# Designing an antibody Fv against ThiS

The target was ThiS, a thiamine biosynthesis protein from Vibrionaceae. Its binding site spanned a short helix, the loops on either side and the nearby N-terminal strands.

Target sequence: MTTTTAIQIRVNDKPVEIPADDTTLSALLTQLAMPLDATAVALNDEIVARSAWDATVLSAGDRIALFQAIAGG

Starting Fv: VH: EVQLVQSGAEVKKPGESLKISCKGSGYTDTIYNDGWVRQMPGKGLEWMGIINPDFDVIRYSPSFQGQVTISADKSITTAYLQWSSLKASDTAMYYCARKGVGVDGWAFALWGQGTLVTVSS VL: DIVMTQTPLSSPVTLGQPASISCRSSQSLVSSSGINRLSWLQQRPGQPPRLLIYEASNRFSGVPDRFSGSGAGTDFTLKISRVEAEDVGVYYCMQNLEIPNTFGGGTKVEIK

Here is the predicted structure of the unmutated complex.
Amino acid sequence: MTTTTAIQIRVNDKPVEIPADDTTLSALLTQLAMPLDATAVALNDEIVARSAWDATVLSAGDRIALFQAIAGG
Amino acid sequence: EVQLVQSGAEVKKPGESLKISCKGSGYTDTIYNDGWVRQMPGKGLEWMGIINPDFDVIRYSPSFQGQVTISADKSITTAYLQWSSLKASDTAMYYCARKGVGVDGWAFALWGQGTLVTVSS
Amino acid sequence: DIVMTQTPLSSPVTLGQPASISCRSSQSLVSSSGINRLSWLQQRPGQPPRLLIYEASNRFSGVPDRFSGSGAGTDFTLKISRVEAEDVGVYYCMQNLEIPNTFGGGTKVEIK
Repeated sequence: MTTTTAIQIRVNDKPVEIPADDTTLSALLTQLAMPLDATAVALNDEIVARSAWDATVLSAGDRIALFQAIAGG
Repeated sequence: EVQLVQSGAEVKKPGESLKISCKGSGYTDTIYNDGWVRQMPGKGLEWMGIINPDFDVIRYSPSFQGQVTISADKSITTAYLQWSSLKASDTAMYYCARKGVGVDGWAFALWGQGTLVTVSS
Repeated sequence: DIVMTQTPLSSPVTLGQPASISCRSSQSLVSSSGINRLSWLQQRPGQPPRLLIYEASNRFSGVPDRFSGSGAGTDFTLKISRVEAEDVGVYYCMQNLEIPNTFGGGTKVEIK
């Protein structure tokens, strides 16, 4: 039997629980249905480049800001 | 207890518009996605699209892009599926499903009872 | 789009005997976290779908332990260890790794 625990993060100031075994930034964005090519991300007030999303592991209490990427259209 | 309650069955003629609804109960502050699934009579399940009301994100299956409109009113936890001009081929059962956040592996754990839409001349 | 292929199309089973349903995806369903994004759904006659298994092998709350899921990557199996009359219905695999999410074509389980 597998018991999945969760960690709590904040996304645009809303509490979000994510499975403790599924904590990459790319997993979060995908499962929130975010358009990956049009989303900018800050983790704890620091921009995270798209190339790092797969390797960026979230911890309880992390603050994620999602916003529309502005690149000339 | 969390439930998804869909609007009632519809009998329509080709060319008419229609908007059906899926209302969630039991929570309003969580981030969630609502999806819509078509099941034509005697056929399998077809994923139509998904909406994240908290970020105003709507994603469609290519087969349904431009054929329907998905929307939501997050203040009443309600998702909508609508047609501007129904066709007889739109006759089907339509389900909403919700994936919440948390420990269910982002799975669609909650399903509405379905809305039967019949479009006939 | 990820294509999901289920076999068999129909599985007539004697009460109390096992059933096994296969699902194959056109590409790996493993996420960046190493999680298989594969769910199994049950649809009893006249009812909406319900979740049975998530992440390939985790039983959802309230699902009897005669249902088990296994597999990884592109090949997945749902097993019912002893089929009961209430297990009659159509079973679907579903991937939620990528949008659009996609379903398998379904496998009908029926009592013979």

HC and LC denote the antibody's heavy and light chains, and numbering is sequential along each chain. All structures and binding effects described here were computed, not measured. Each step modified the baseline, meaning the best design up to that point.

## Step 1: HC I31V/V103L

HC I31 in CDR-H1 lay against target V11, K14 and V16, while HC V103 in CDR-H3 met target T4 and A6. Together, the mutations were predicted to improve binding, and both entered the baseline. The new valine kept only V16, and the leucine just grazed T4 and A6. HC D54 gained a backbone hydrogen bond to target K14 and HC F55 reached target L32, so the benefit may have been indirect.

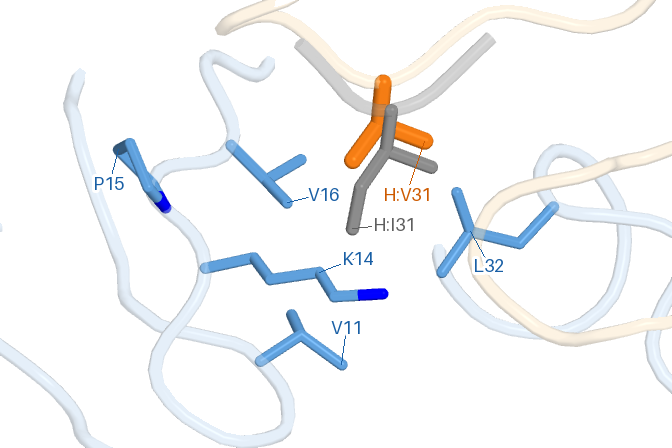
HC I31V, with the old side chain gray, the new one orange, and target residues including V11, K14 and V16 blue. Dashes in these pictures mark polar contacts in a single prediction; the text goes by what most predictions agree on, which may be fewer bonds.

## Step 2: LC S32L/R37K

In CDR-L1, LC S32 hydrogen-bonded to target T24 and S26 and touched target D54, while LC R37 formed a salt bridge with target D22. Predicted affinity decreased sharply, and the pair was dropped. Lysine preserved the bridge, but leucine kept only the D54 contact. Losing the serine's hydrogen bonds probably hurt, although the two effects could not be separated.

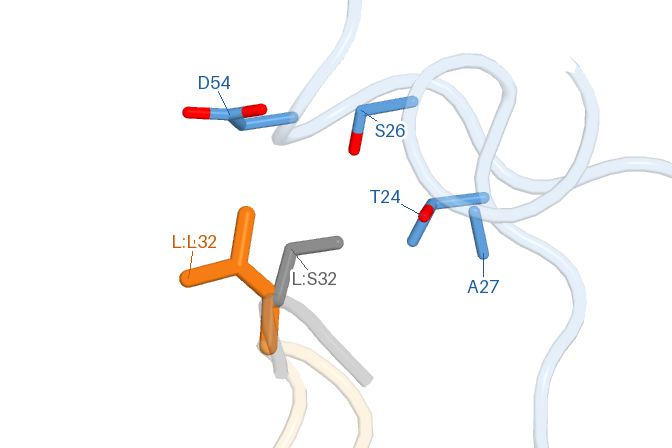
LC S32L beside target T24, S26 and D54.

## Step 3: HC V57Y/L103K

HC V57 in CDR-H2 rested on target A33, M34 and P35, and HC L103 brushed target T4 and A6. This variant was predicted to bind far more weakly and was discarded. It could not be placed reliably on the target, so contacts offered no explanation.

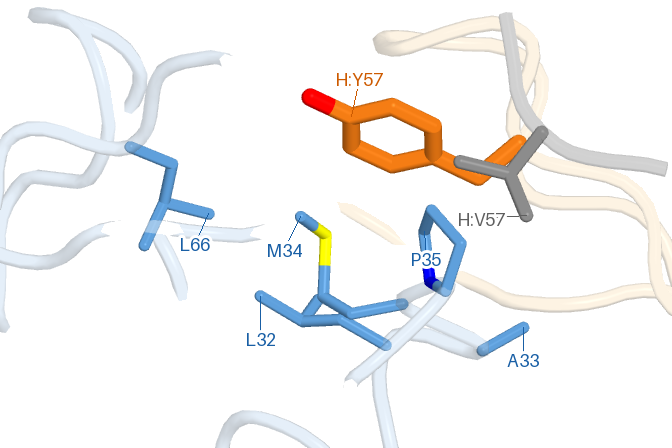
HC V57Y with target A33, M34 and P35.

## Step 4: LC N96L

LC N96 in CDR-L3 made a backbone hydrogen bond to target Q31. Leucine was predicted to boost binding and was carried forward. It lost that bond and only skimmed target T30, leaving the gain unexplained.

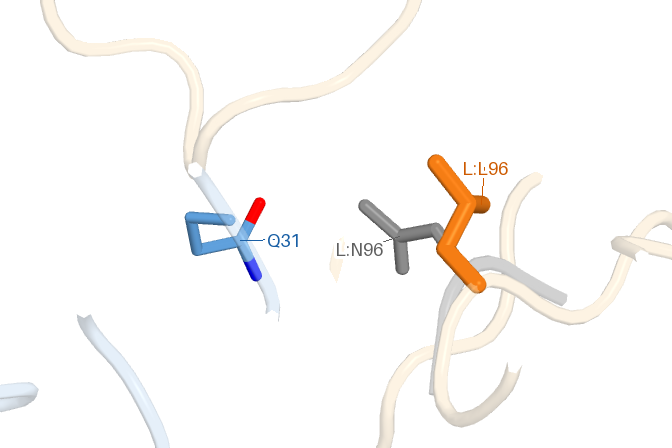
LC N96L near target Q31.

## Step 5: LC S31T

LC S31 in CDR-L1 had marginal contact with target D22. Predicted binding was reduced, so serine stayed. Threonine made no closer contact, but neighboring LC S32 traded its hydrogen bonds to target T24 and S26 for one to the target D54 backbone. The added methyl group may have shifted the loop.

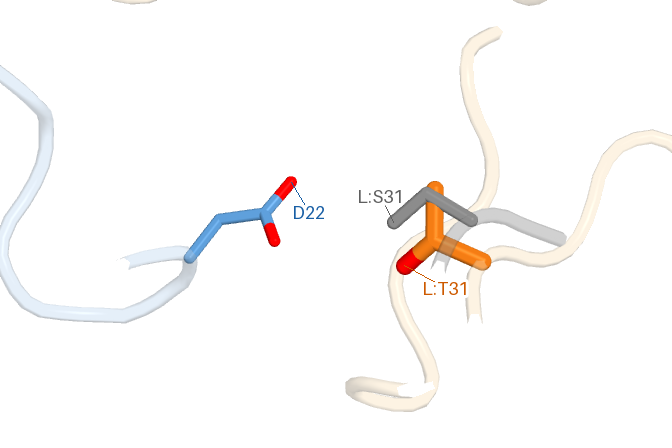
LC S31T next to target D22.

## Step 6: HC L103N

In the current baseline, HC L103 leaned on target A6 and E17. The mutation was predicted to impair binding and was not kept. Asparagine found no lasting target contact, suggesting that a nonpolar side chain better suited this strand surface.

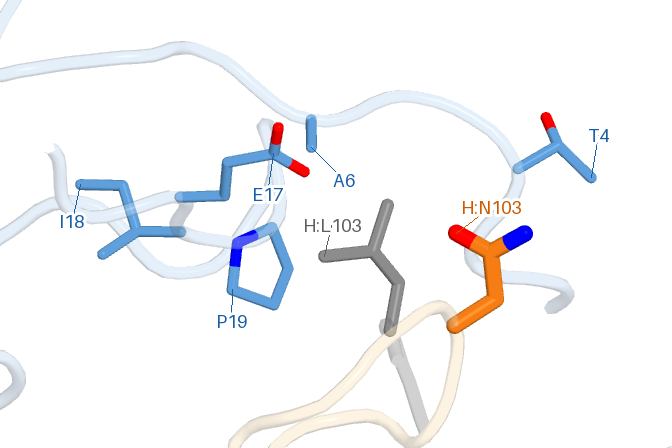
HC L103N among target A6, E17 and P19.

## Step 7: HC N33R/N52L

HC N33 in CDR-H1 and HC N52 in CDR-H2 hydrogen-bonded to the target backbone at Q31 and L32, respectively. The pair was predicted to diminish binding greatly, and the baseline stood. Arginine retained the Q31 bond and both new residues touched L32, but leucine could not replace the asparagine's bond. That loss, or arginine's bulk and charge at the helix end, may have been responsible.

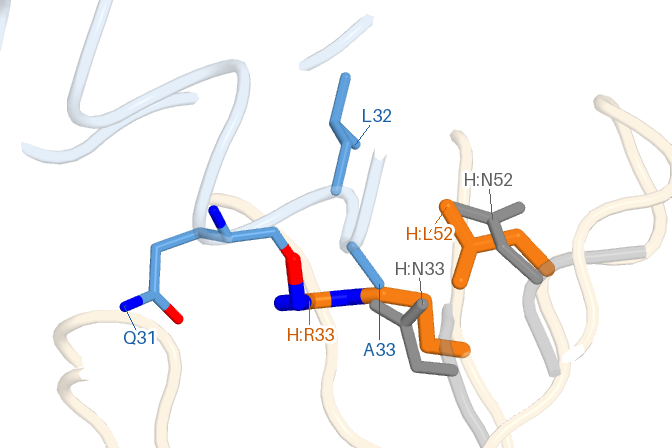
HC N33R/N52L around target Q31, L32 and A33.

## Step 8: HC W106F

HC W106 in CDR-H3 covered target P19, Q31 and L32. Predicted binding was essentially unchanged, and tryptophan remained. Phenylalanine touched only Q31, which HC V101 now also reached. A smaller aromatic ring apparently sufficed.

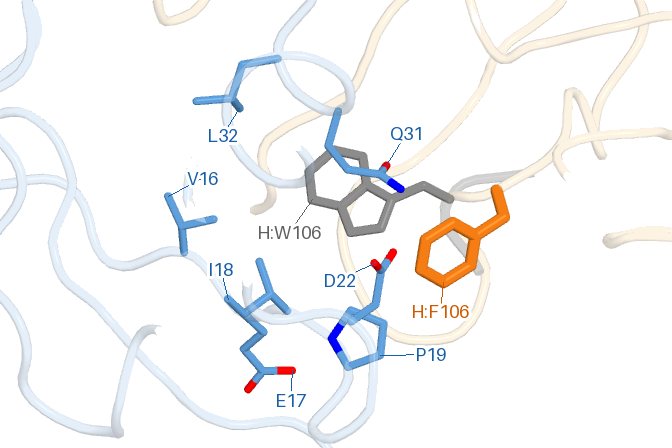
HC W106F with target P19, Q31 and L32.

## Step 9: LC I35F

LC I35 in CDR-L1 sat against target D22. The variant was predicted to bind more tightly and became the baseline. Phenylalanine spanned target D21 and D22, so its broad ring probably covered this loop better. Contacts also shifted elsewhere, with HC L103 replacing HC W106 against target P19.

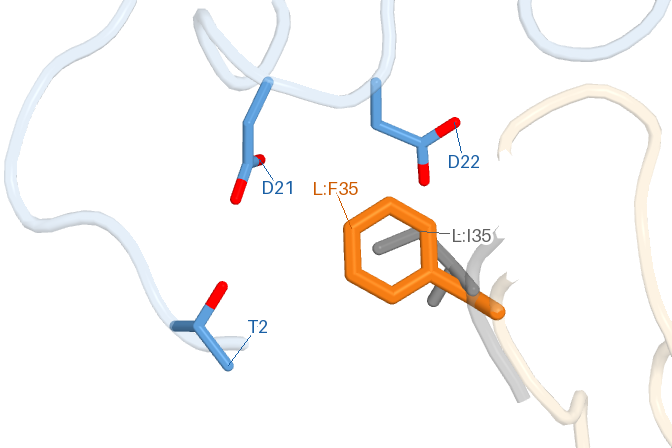
LC I35F beside target T2, D21 and D22.

## Step 10: LC R37N

LC R37, the salt-bridge partner of target D22, was now changed alone. Predicted affinity decreased steeply, so arginine was retained. No dependable bound structure emerged, but a short, neutral asparagine could not form a salt bridge, a plausible cause of the loss.

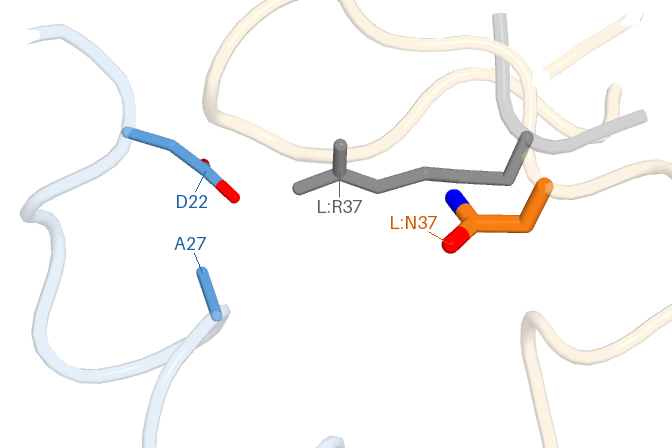
LC R37N with target D22 and A27.

## Step 11: HC W106T

HC W106 now hydrogen-bonded to target D22 and lay along target A27, T30 and Q31. Threonine was predicted to diminish binding and was set aside. It merely grazed target M1, and HC K99 lost its hydrogen bond to target Q31. Given the tolerance for phenylalanine, this position seemed to need a large ring against the helix.

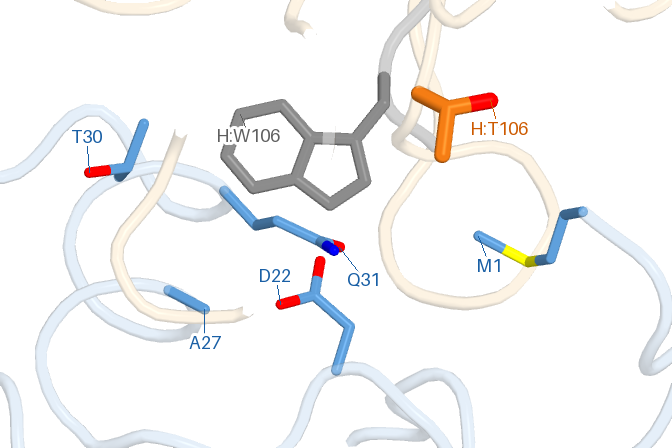
HC W106T near target D22, A27, T30 and Q31.

## Step 12: HC V57S/G105T

HC V57 contacted target A33 and M34, while HC G105 in CDR-H3 scarcely reached target Q31. Predicted binding was reduced, and neither mutation was kept. Serine held both contacts and hydrogen-bonded to the target L32 backbone, and threonine bonded to Q31. The new bonds may not have repaid the cost of burying polar groups or losing glycine's flexibility.

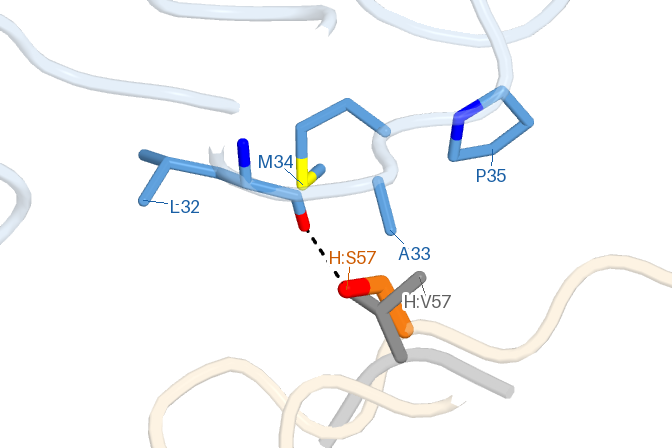
HC V57S alongside target L32, A33 and M34.

## Step 13: HC N33L

HC N33 still hydrogen-bonded to the target Q31 backbone. The leucine variant was predicted to bind more weakly and was dropped. It rested on target L32 and A33, but Q31 lost its bonds to both this position and HC K99. Nonpolar contact was apparently a poor substitute.

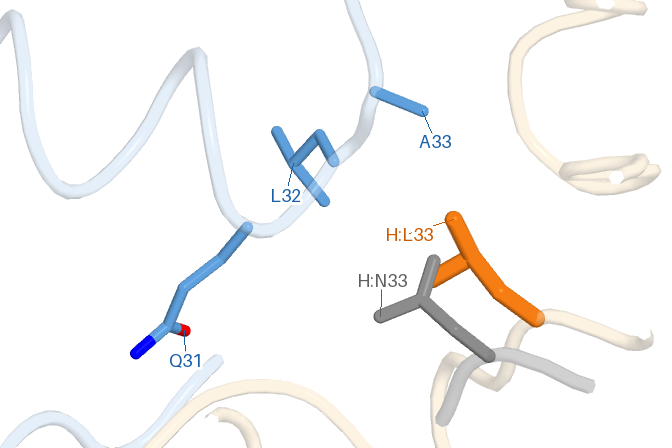
HC N33L with target Q31, L32 and A33.

## Step 14: HC R59N/LC Y54H

HC R59 in CDR-H2 hydrogen-bonded to the backbone of target A33 and M34 and lay against A33 and P35. Framework residue LC Y54 touched target M1. The pair was predicted to impair binding, leaving the baseline in place. Asparagine kept only the A33 bond, and histidine brushed target T2. Shorter reach at either position could have explained the loss.

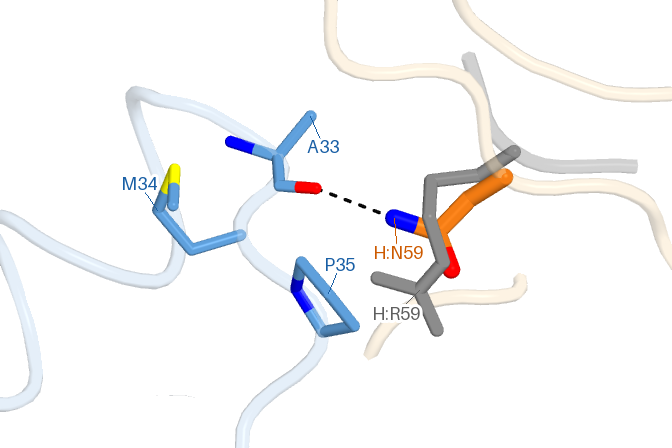
HC R59N beside target A33, M34 and P35.

## Step 15: LC L97Q

LC L97 in CDR-L3 made only glancing contact with target T30. Predicted binding was about the same, and leucine stayed. Glutamine touched T30 just as lightly, consistent with a peripheral position.

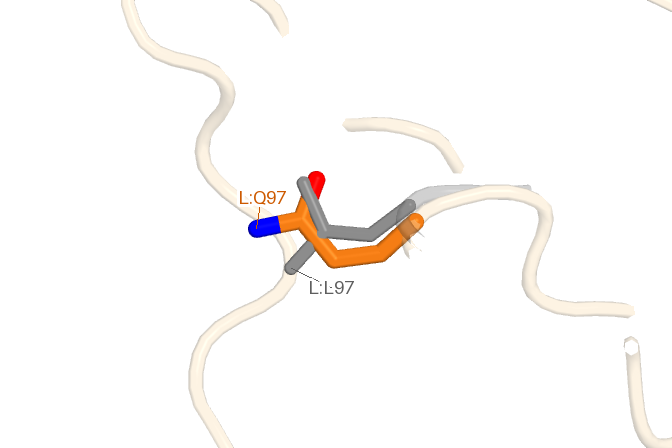
Close-up of LC L97Q.

## The resulting design

The best design carried HC I31V/V103L and LC I35F/N96L, and was predicted to bind far more tightly than the start.

Final Fv: VH: EVQLVQSGAEVKKPGESLKISCKGSGYTDTVYNDGWVRQMPGKGLEWMGIINPDFDVIRYSPSFQGQVTISADKSITTAYLQWSSLKASDTAMYYCARKGVGLDGWAFALWGQGTLVTVSS VL: DIVMTQTPLSSPVTLGQPASISCRSSQSLVSSSGFNRLSWLQQRPGQPPRLLIYEASNRFSGVPDRFSGSGAGTDFTLKISRVEAEDVGVYYCMQLLEIPNTFGGGTKVEIK

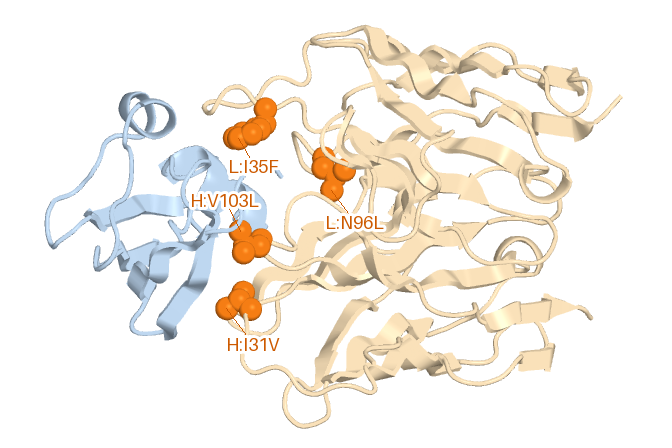
The final complex, with the target pale blue, the binder pale orange and side chains that differ from the start as orange spheres.

## What ThiS wanted from a binder

At the target's acidic D21 and D22, the predictions favored a positive arginine at LC 37 and an aromatic ring at LC 35. Nearby they favored serines at LC 31 and LC 32, the latter bonding to target T24 and S26, although LC 32 was never changed alone.

Along the target helix, they favored an aromatic at HC 106, either tryptophan or phenylalanine, with HC N33 and HC K99 hydrogen-bonding to target Q31. On the target's N-terminal strands, leucine at HC 103 fared better than asparagine, and HC F55 supplied further nonpolar contact. HC V57 and HC R59 held the target loop from A33 to P35, though both were varied only in paired mutations. Leucine was preferred to asparagine at LC 96 for no evident structural reason.

The predictions argued against removing the charge facing target D22, shrinking HC 106 to a small polar residue, or trading hydrogen bonds around the helix for hydrophobic bulk.